# Mutations in a nanobody against a HIT domain-containing protein

## The starting design and how it sits

The starting design is a 117-residue nanobody (VHH) modelled against a HIT domain-containing protein from Pseudomonadota. Every structure and every effect on binding described here comes from computation, and none has been measured.

Target sequence: MTDAFALDPRLAADTVVVGDLPLAQVLLMDDARYPWLILVPRRPDVSELTDLSAEDGDTLSREVRLAVGVMQALAKPDKVNVAALGNVVSQLHVHVVGRFRSDPAWPGPVWGQGEARPYPPHARAQLVERAAALFAAA

Starting nanobody: QLQLVESGGGLVQAGGSLRLSCTASGSTKRMGWFRQGPGKEREFVASIVVSSGLTYYVDSVKGRFTISRDNAKNTLYLQMNSLKSEDTAVYYCAAQIKYRILMYDHWGKGTRVTVSS

Residues are numbered sequentially along each chain, without an antibody numbering scheme.

The nanobody spans two neighboring parts of the target, a strand and a helix. At the strand, binder R100 lies against target V17 and forms a salt bridge with target D20. Binder L102 reaches between strand and helix, among target V18, G19, D20, L21, V26, A132 and F135. Both binder residues also hydrogen-bond through their backbones to the backbone of D20. Along the helix, binder Y56 rests on target R130 and A133, binder Y104 on target A136, and binder F44 on target A137.

Each candidate is made from the parent sequence, meaning the best design so far, and is compared with it. All mutations are in the binder.

## S47F/R100V

Binder S47 only grazes target A133, while R100 engages target V17 and D20. Replacing them with phenylalanine and valine is strongly disfavored by the calculation.

The candidate has no reliable pose, so its contacts cannot be read. Valine cannot form a salt bridge and phenylalanine may crowd the helix, but the two effects cannot be separated.

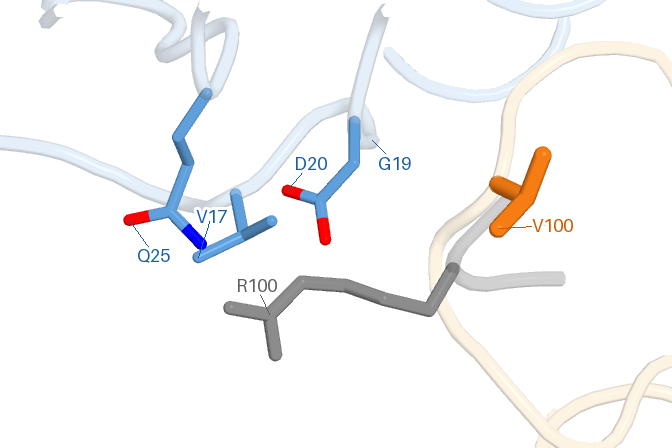
R100V beside target V17, G19, D20 and Q25, with the old side chain in gray, the new one in orange and target residues in blue. These views use one predicted model apiece and draw its polar contacts as dashes; the description keeps to bonds found in a majority of the models.

## R100Y

Here the arginine that pairs with target D20 becomes tyrosine, with no other change. The mutation is expected to reduce affinity.

The model no longer places the nanobody with confidence. Tyrosine is large but uncharged, which suggests that the charge pair helps to hold this particular parent in position.

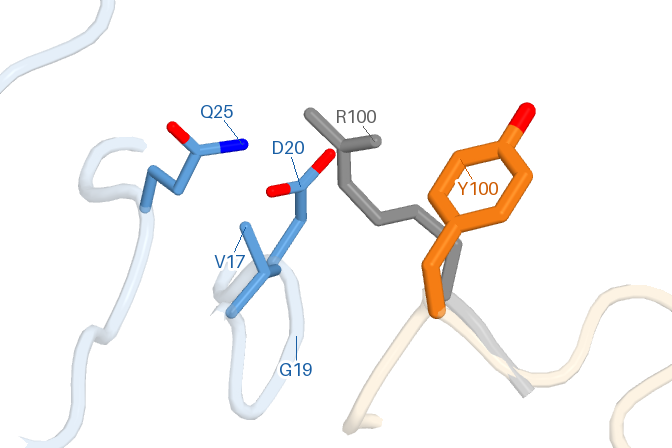
R100Y with target V17, G19, D20 and Q25.

## L102F

Binder L102, enclosed by target residues including V18, L21, V26 and F135, becomes phenylalanine. The result is a large predicted loss.

No dependable pose emerges. Since both side chains are hydrophobic, shape is the likely problem: a broad, rigid ring may not fit where leucine does.

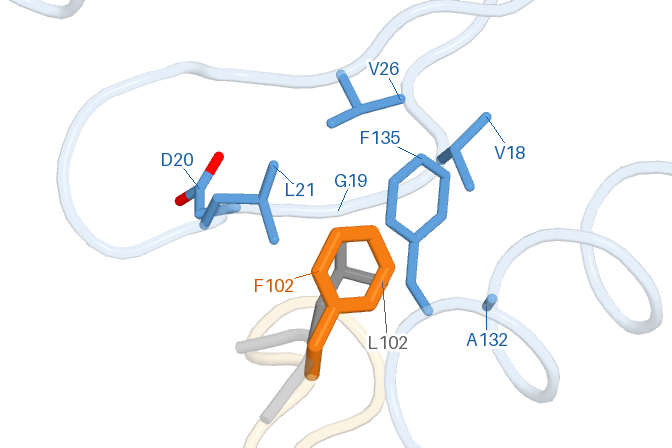
L102F among target V18, L21, V26, A132 and F135.

## R100Y/L102S

This candidate puts tyrosine in place of the arginine at target D20, and serine in place of the leucine between strand and helix. It is predicted to impair binding severely.

The placement of the nanobody is uncertain. Serine would probably leave the hydrophobic pocket underfilled, adding to the cost already seen for R100Y.

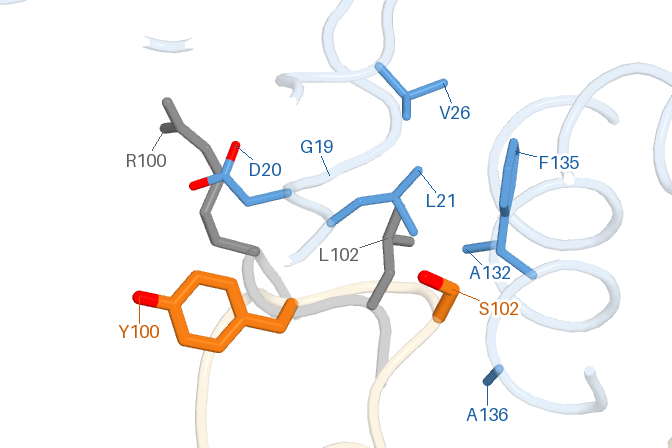
R100Y/L102S laid onto the parent's pose, near target D20, L21, V26, A132 and F135.

## V49T

Binder V49, which makes only marginal contact with target E129, becomes threonine. The calculation strongly favors the change.

T49 packs against E129 and hydrogen-bonds to it, and binder L54 now touches the same glutamate. Threonine has nearly the shape of valine, with a hydroxyl replacing a methyl, so it probably gives the carboxylate a partner at little steric cost. V49T enters the parent sequence.

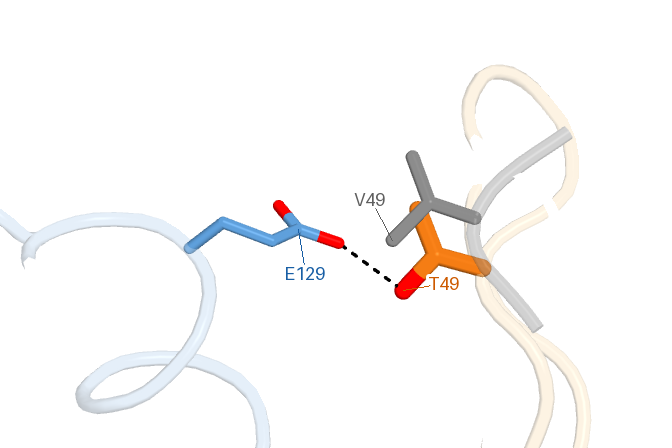
V49T next to target E129.

## L54S/M103R

Binder L54 lies against target E129, and binder M103 against target P22. Changing them to serine and arginine is predicted to improve binding.

S54 hydrogen-bonds to E129, whereas R103 only brushes target P22 and A136. Binder R100 also gains contact with target G19. Another hydroxyl beside the glutamate is a plausible explanation, although neither mutation is tested alone. Both are carried forward.

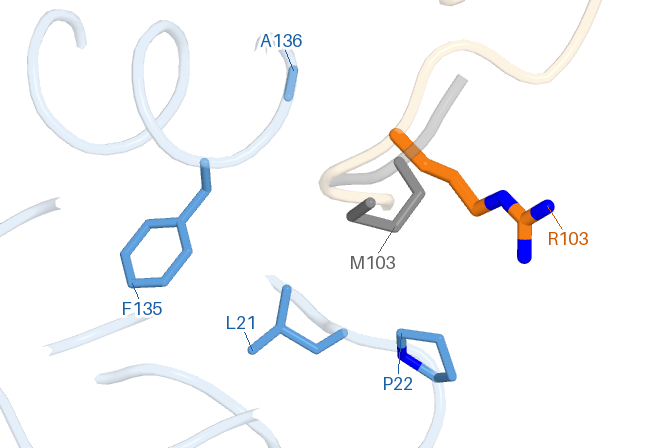
M103R with target L21, P22, F135 and A136.

## R103I/Y104F

Binder R103, lightly touching target P22 and A136, becomes isoleucine, and Y104, resting on A136, becomes phenylalanine. Together they are predicted to destabilize the complex.

I103 skims P22 and F104 stays on A136. Binder R30 gains contact with target A132, and binder L102 adds a backbone hydrogen bond to A136, while R100 loses target G19. These mixed changes do not clearly explain the loss.

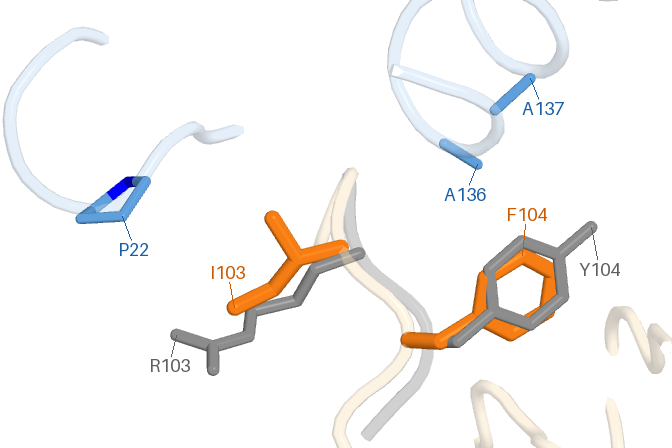
R103I/Y104F near target P22, A136 and A137.

## L102N/Y104V

Asparagine replaces the pocket-filling L102, and valine replaces the tyrosine on target A136. Affinity is expected to fall sharply.

The calculation finds no trustworthy pose. Asparagine is close to leucine in size, but burying its amide among nonpolar side chains is probably costly. The shorter side chain at position 104 may also contribute.

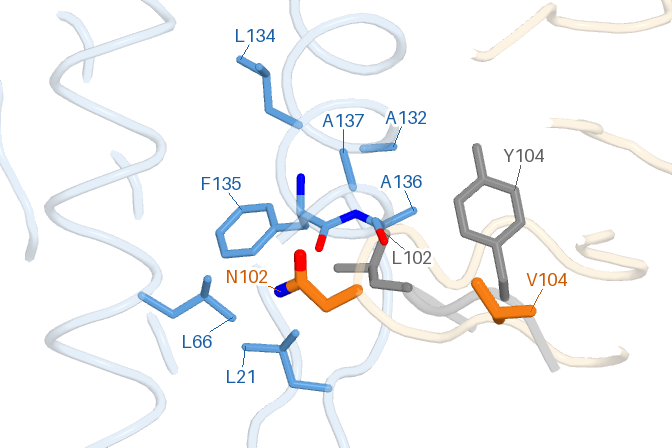
L102N/Y104V superposed on the parent's pose, with target L21, A132, F135, A136 and A137.

## I97V/Y104L

Binder I97 has no persistent target contact, and Y104 covers target A136. With valine and leucine in their places, predicted binding is essentially unchanged.

L104 still covers A136, suggesting that an aliphatic side chain can stand in for the ring. Binder Y56 gains a hydrogen bond to target E129, and R100 loses its contact with target G19. The parent sequence is retained.

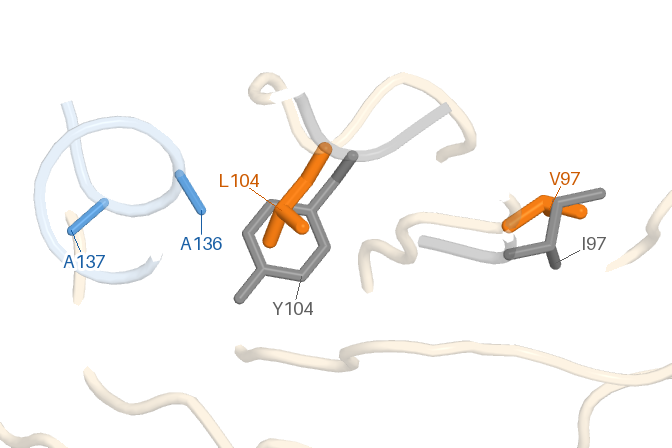
I97V/Y104L with target A136 and A137.

## Y104R

The tyrosine on target A136 now becomes arginine as a single mutation. This is predicted to destabilize the complex greatly.

There is no reliable pose to inspect. The nearby target side chains, A136 and A137, offer only methyl groups, so a charged group would probably find little to compensate for lost water.

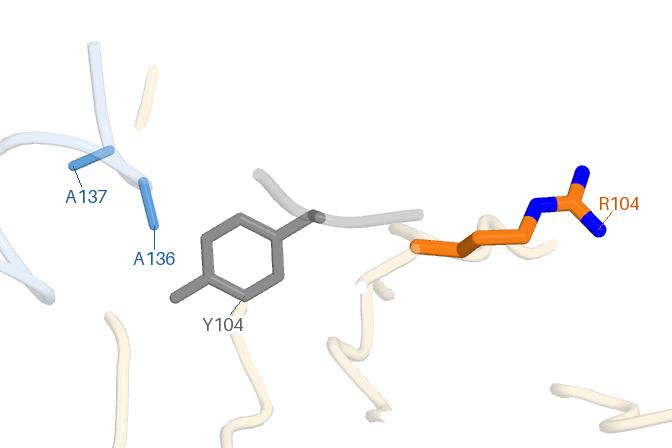
Y104R placed on the parent's pose beside target A136 and A137.

## R100K/Y104W

Binder R100, which spans target V17, G19 and D20, becomes lysine, while Y104 on target A136 becomes tryptophan. The pair gives a large predicted loss.

K100 keeps the backbone hydrogen bond to D20 but loses the salt bridge and the packing, and binder L102 loses target V18. W104 stays on A136 and hydrogen-bonds to its backbone. The reduced contact along the strand suggests that positive charge alone is insufficient at position 100, though tryptophan may share responsibility.

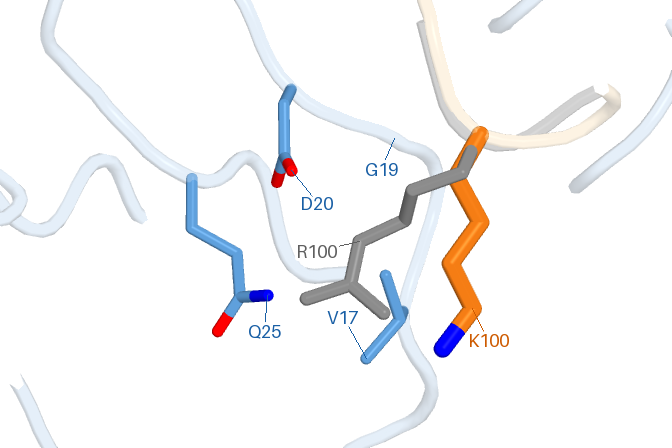
R100K alongside target V17, G19, D20 and Q25.

## Y99P/Y104H

Proline replaces binder Y99, which just reaches target V18, and histidine replaces Y104 on target A136. The candidate is disfavored by the calculation.

P99 makes no lasting contact, and binder R100 loses target G19. H104 keeps the packing on A136 and adds a hydrogen bond to its backbone. Proline may constrain the binding loop, or histidine may be too polar for this surface; the pair does not distinguish these possibilities.

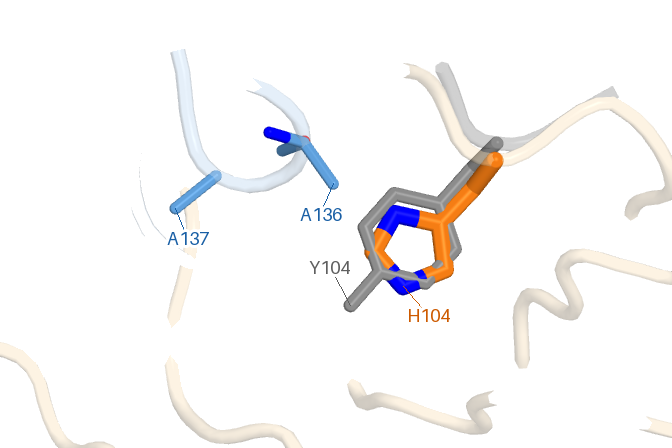
Y104H beside target A136 and A137.

## Y56R/L102I

Binder Y56, lying on target R130 and A133, becomes arginine, and L102 in the pocket becomes its isomer isoleucine. These mutations are expected to reduce affinity greatly.

I102 keeps the pocket contacts and adds a backbone hydrogen bond to target A136, while R56 moves to target L134. Binder R103 reaches target L21 and the backbone of A138, but T49 no longer packs against target E129, nor R100 against target G19. Repulsion between R56 and target R130, or the different branching of isoleucine, may shift the interface. A residue can keep all its neighbors without necessarily fitting as well.

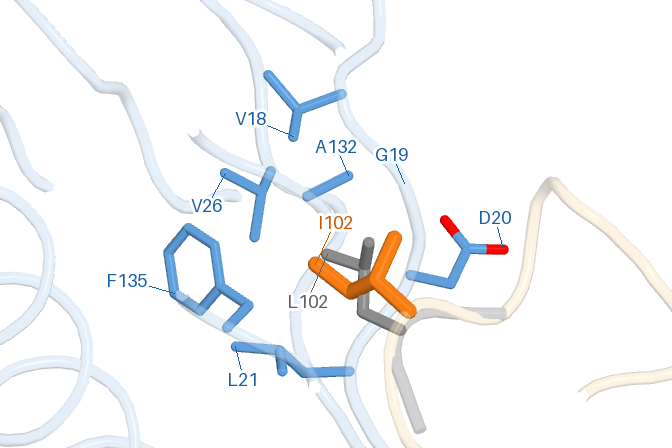
L102I among target V18, L21, V26, A132 and F135.

## K29Y/Y99K

Binder K29 has no consistent target contact, and Y99 only grazes target V18. Exchanging their residue types is predicted to stabilize the complex.

Y29 hydrogen-bonds to target E129, while K99 has no steady partner. The new bond is the most visible explanation, but a contribution from position 99 cannot be excluded. Both mutations join the parent sequence.

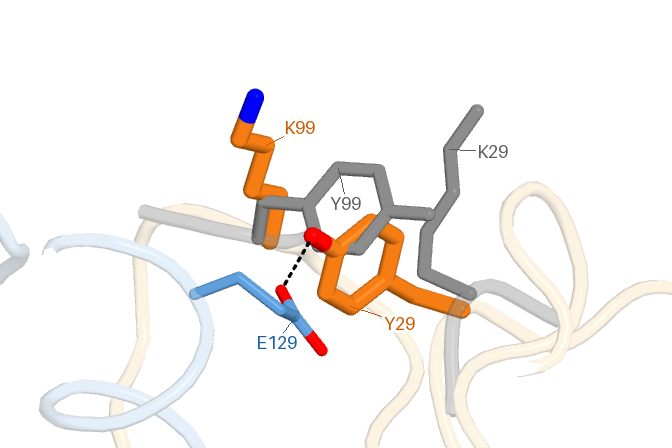
K29Y/Y99K with target E129.

## L102H

Histidine replaces L102, which in this parent contacts target V18, G19, D20, L21, A132 and F135. The calculation strongly disfavors it.

The nanobody cannot be placed reliably. Histidine combines a rigid ring with polar atoms, and both features probably suit this pocket poorly.

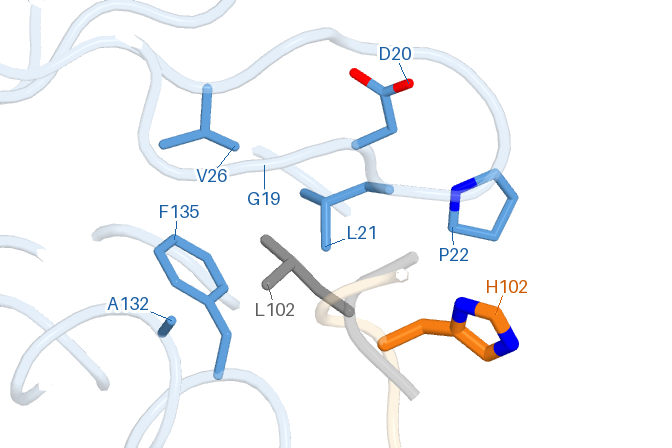
L102H surrounded by target G19, D20, L21, V26, A132 and F135.

## Y29P/I101L

Binder Y29, hydrogen-bonded to target E129, becomes proline, and I101, at the fringe of target D20, becomes leucine. The outcome is a predicted loss.

P29 has no stable contact, L101 remains marginal, and binder R30 gains contact with target A132. Losing the bond to E129, perhaps with added strain from proline, is the likelier cause, although the mutations are not separated.

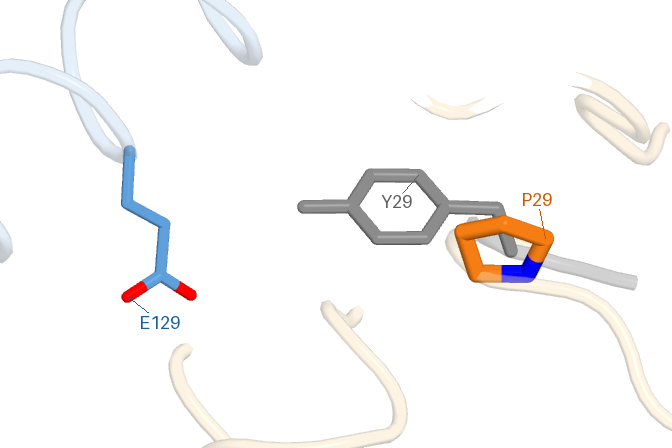
Y29P near target E129.

## Y56E

In this parent, binder Y56 lies against target R130 and A133 and hydrogen-bonds to the backbone of R130. Substituting glutamate is about neutral in the calculation.

E56 packs against R130 and forms a salt bridge with it. Target E129 changes partners, gaining hydrogen bonds from binder S52 and S54 while losing those from Y29 and T49 and a salt bridge with binder R30. The gains and losses appear to cancel, and the parent sequence stays.

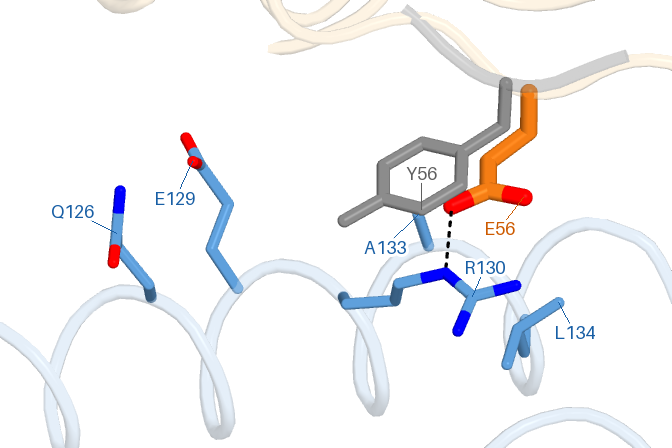
Y56E with target Q126, E129, R130, A133 and L134.

## R100Y/R103K

Binder R100, salt-bridged to target D20, becomes tyrosine, and R103, in slight contact with target A136, becomes lysine. Expected affinity stays about the same.

Y100 keeps the backbone hydrogen bond to D20 and lies along target V17, V18 and G19, while K103 remains peripheral. Ring packing may therefore substitute for the salt bridge. R100Y alone is disfavored in the starting design, so context matters: the added bonds to target E129 may now steady the pose, or K103 may help. Neither mutation is kept.

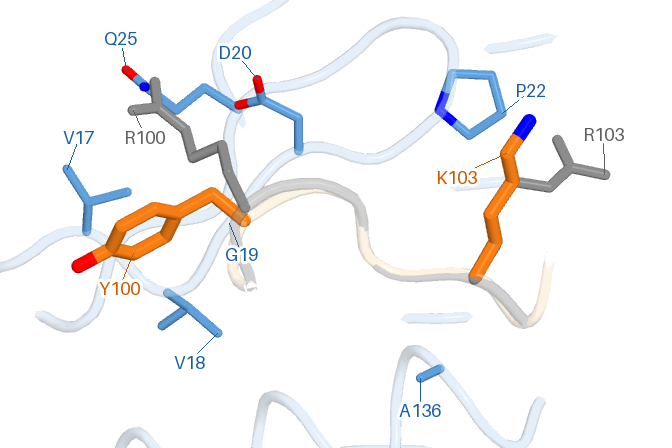
R100Y/R103K with target V17, V18, G19, D20, P22 and A136.

## The resulting design

The best design overall carries K29Y/V49T/L54S/Y99K/M103R. It shows a large predicted gain over the start, and its interface is modelled with confidence.

Final nanobody: QLQLVESGGGLVQAGGSLRLSCTASGSTYRMGWFRQGPGKEREFVASITVSSGSTYYVDSVKGRFTISRDNAKNTLYLQMNSLKSEDTAVYYCAAQIKKRILRYDHWGKGTRVTVSS

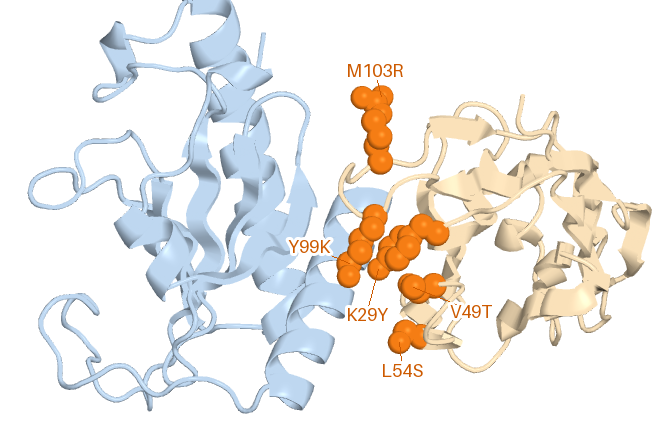
The whole final complex, with the target in pale blue, the binder in pale orange and side chains that differ from the start as orange spheres.

## What this target wants from a binder

The predictions favor leucine at binder position 102, filling the hydrophobic pocket between strand and helix. Every candidate that replaces it shows a large predicted loss, although only phenylalanine and histidine are tested alone. Beside it, position 100 appears to need a side chain that lies along the strand while the backbones of both residues pair with target D20. Arginine does this and adds a salt bridge. Tyrosine is tolerated only in a later background, and the candidates containing lysine or valine are strongly disfavored.

On the helix, the predictions favor hydrogen-bond donors around target E129. Every predicted gain introduces one, with T49 the only case isolated by a single mutation. In the final model, binder Y29, R30 and T49 engage this glutamate, whereas the bond from S54 appears only in some variants.

The alanine-rich end of the helix suits nonpolar packing, with binder F44 on target A137 and tyrosine or leucine at position 104 on target A136. Binder position 56 can meet target R130 with either tyrosine or glutamate. The calculations argue against arginine at 104 and against rings or polar groups at 102. With less certainty, because other mutations accompany them, they also discourage arginine at 56 and proline at 29 or 99.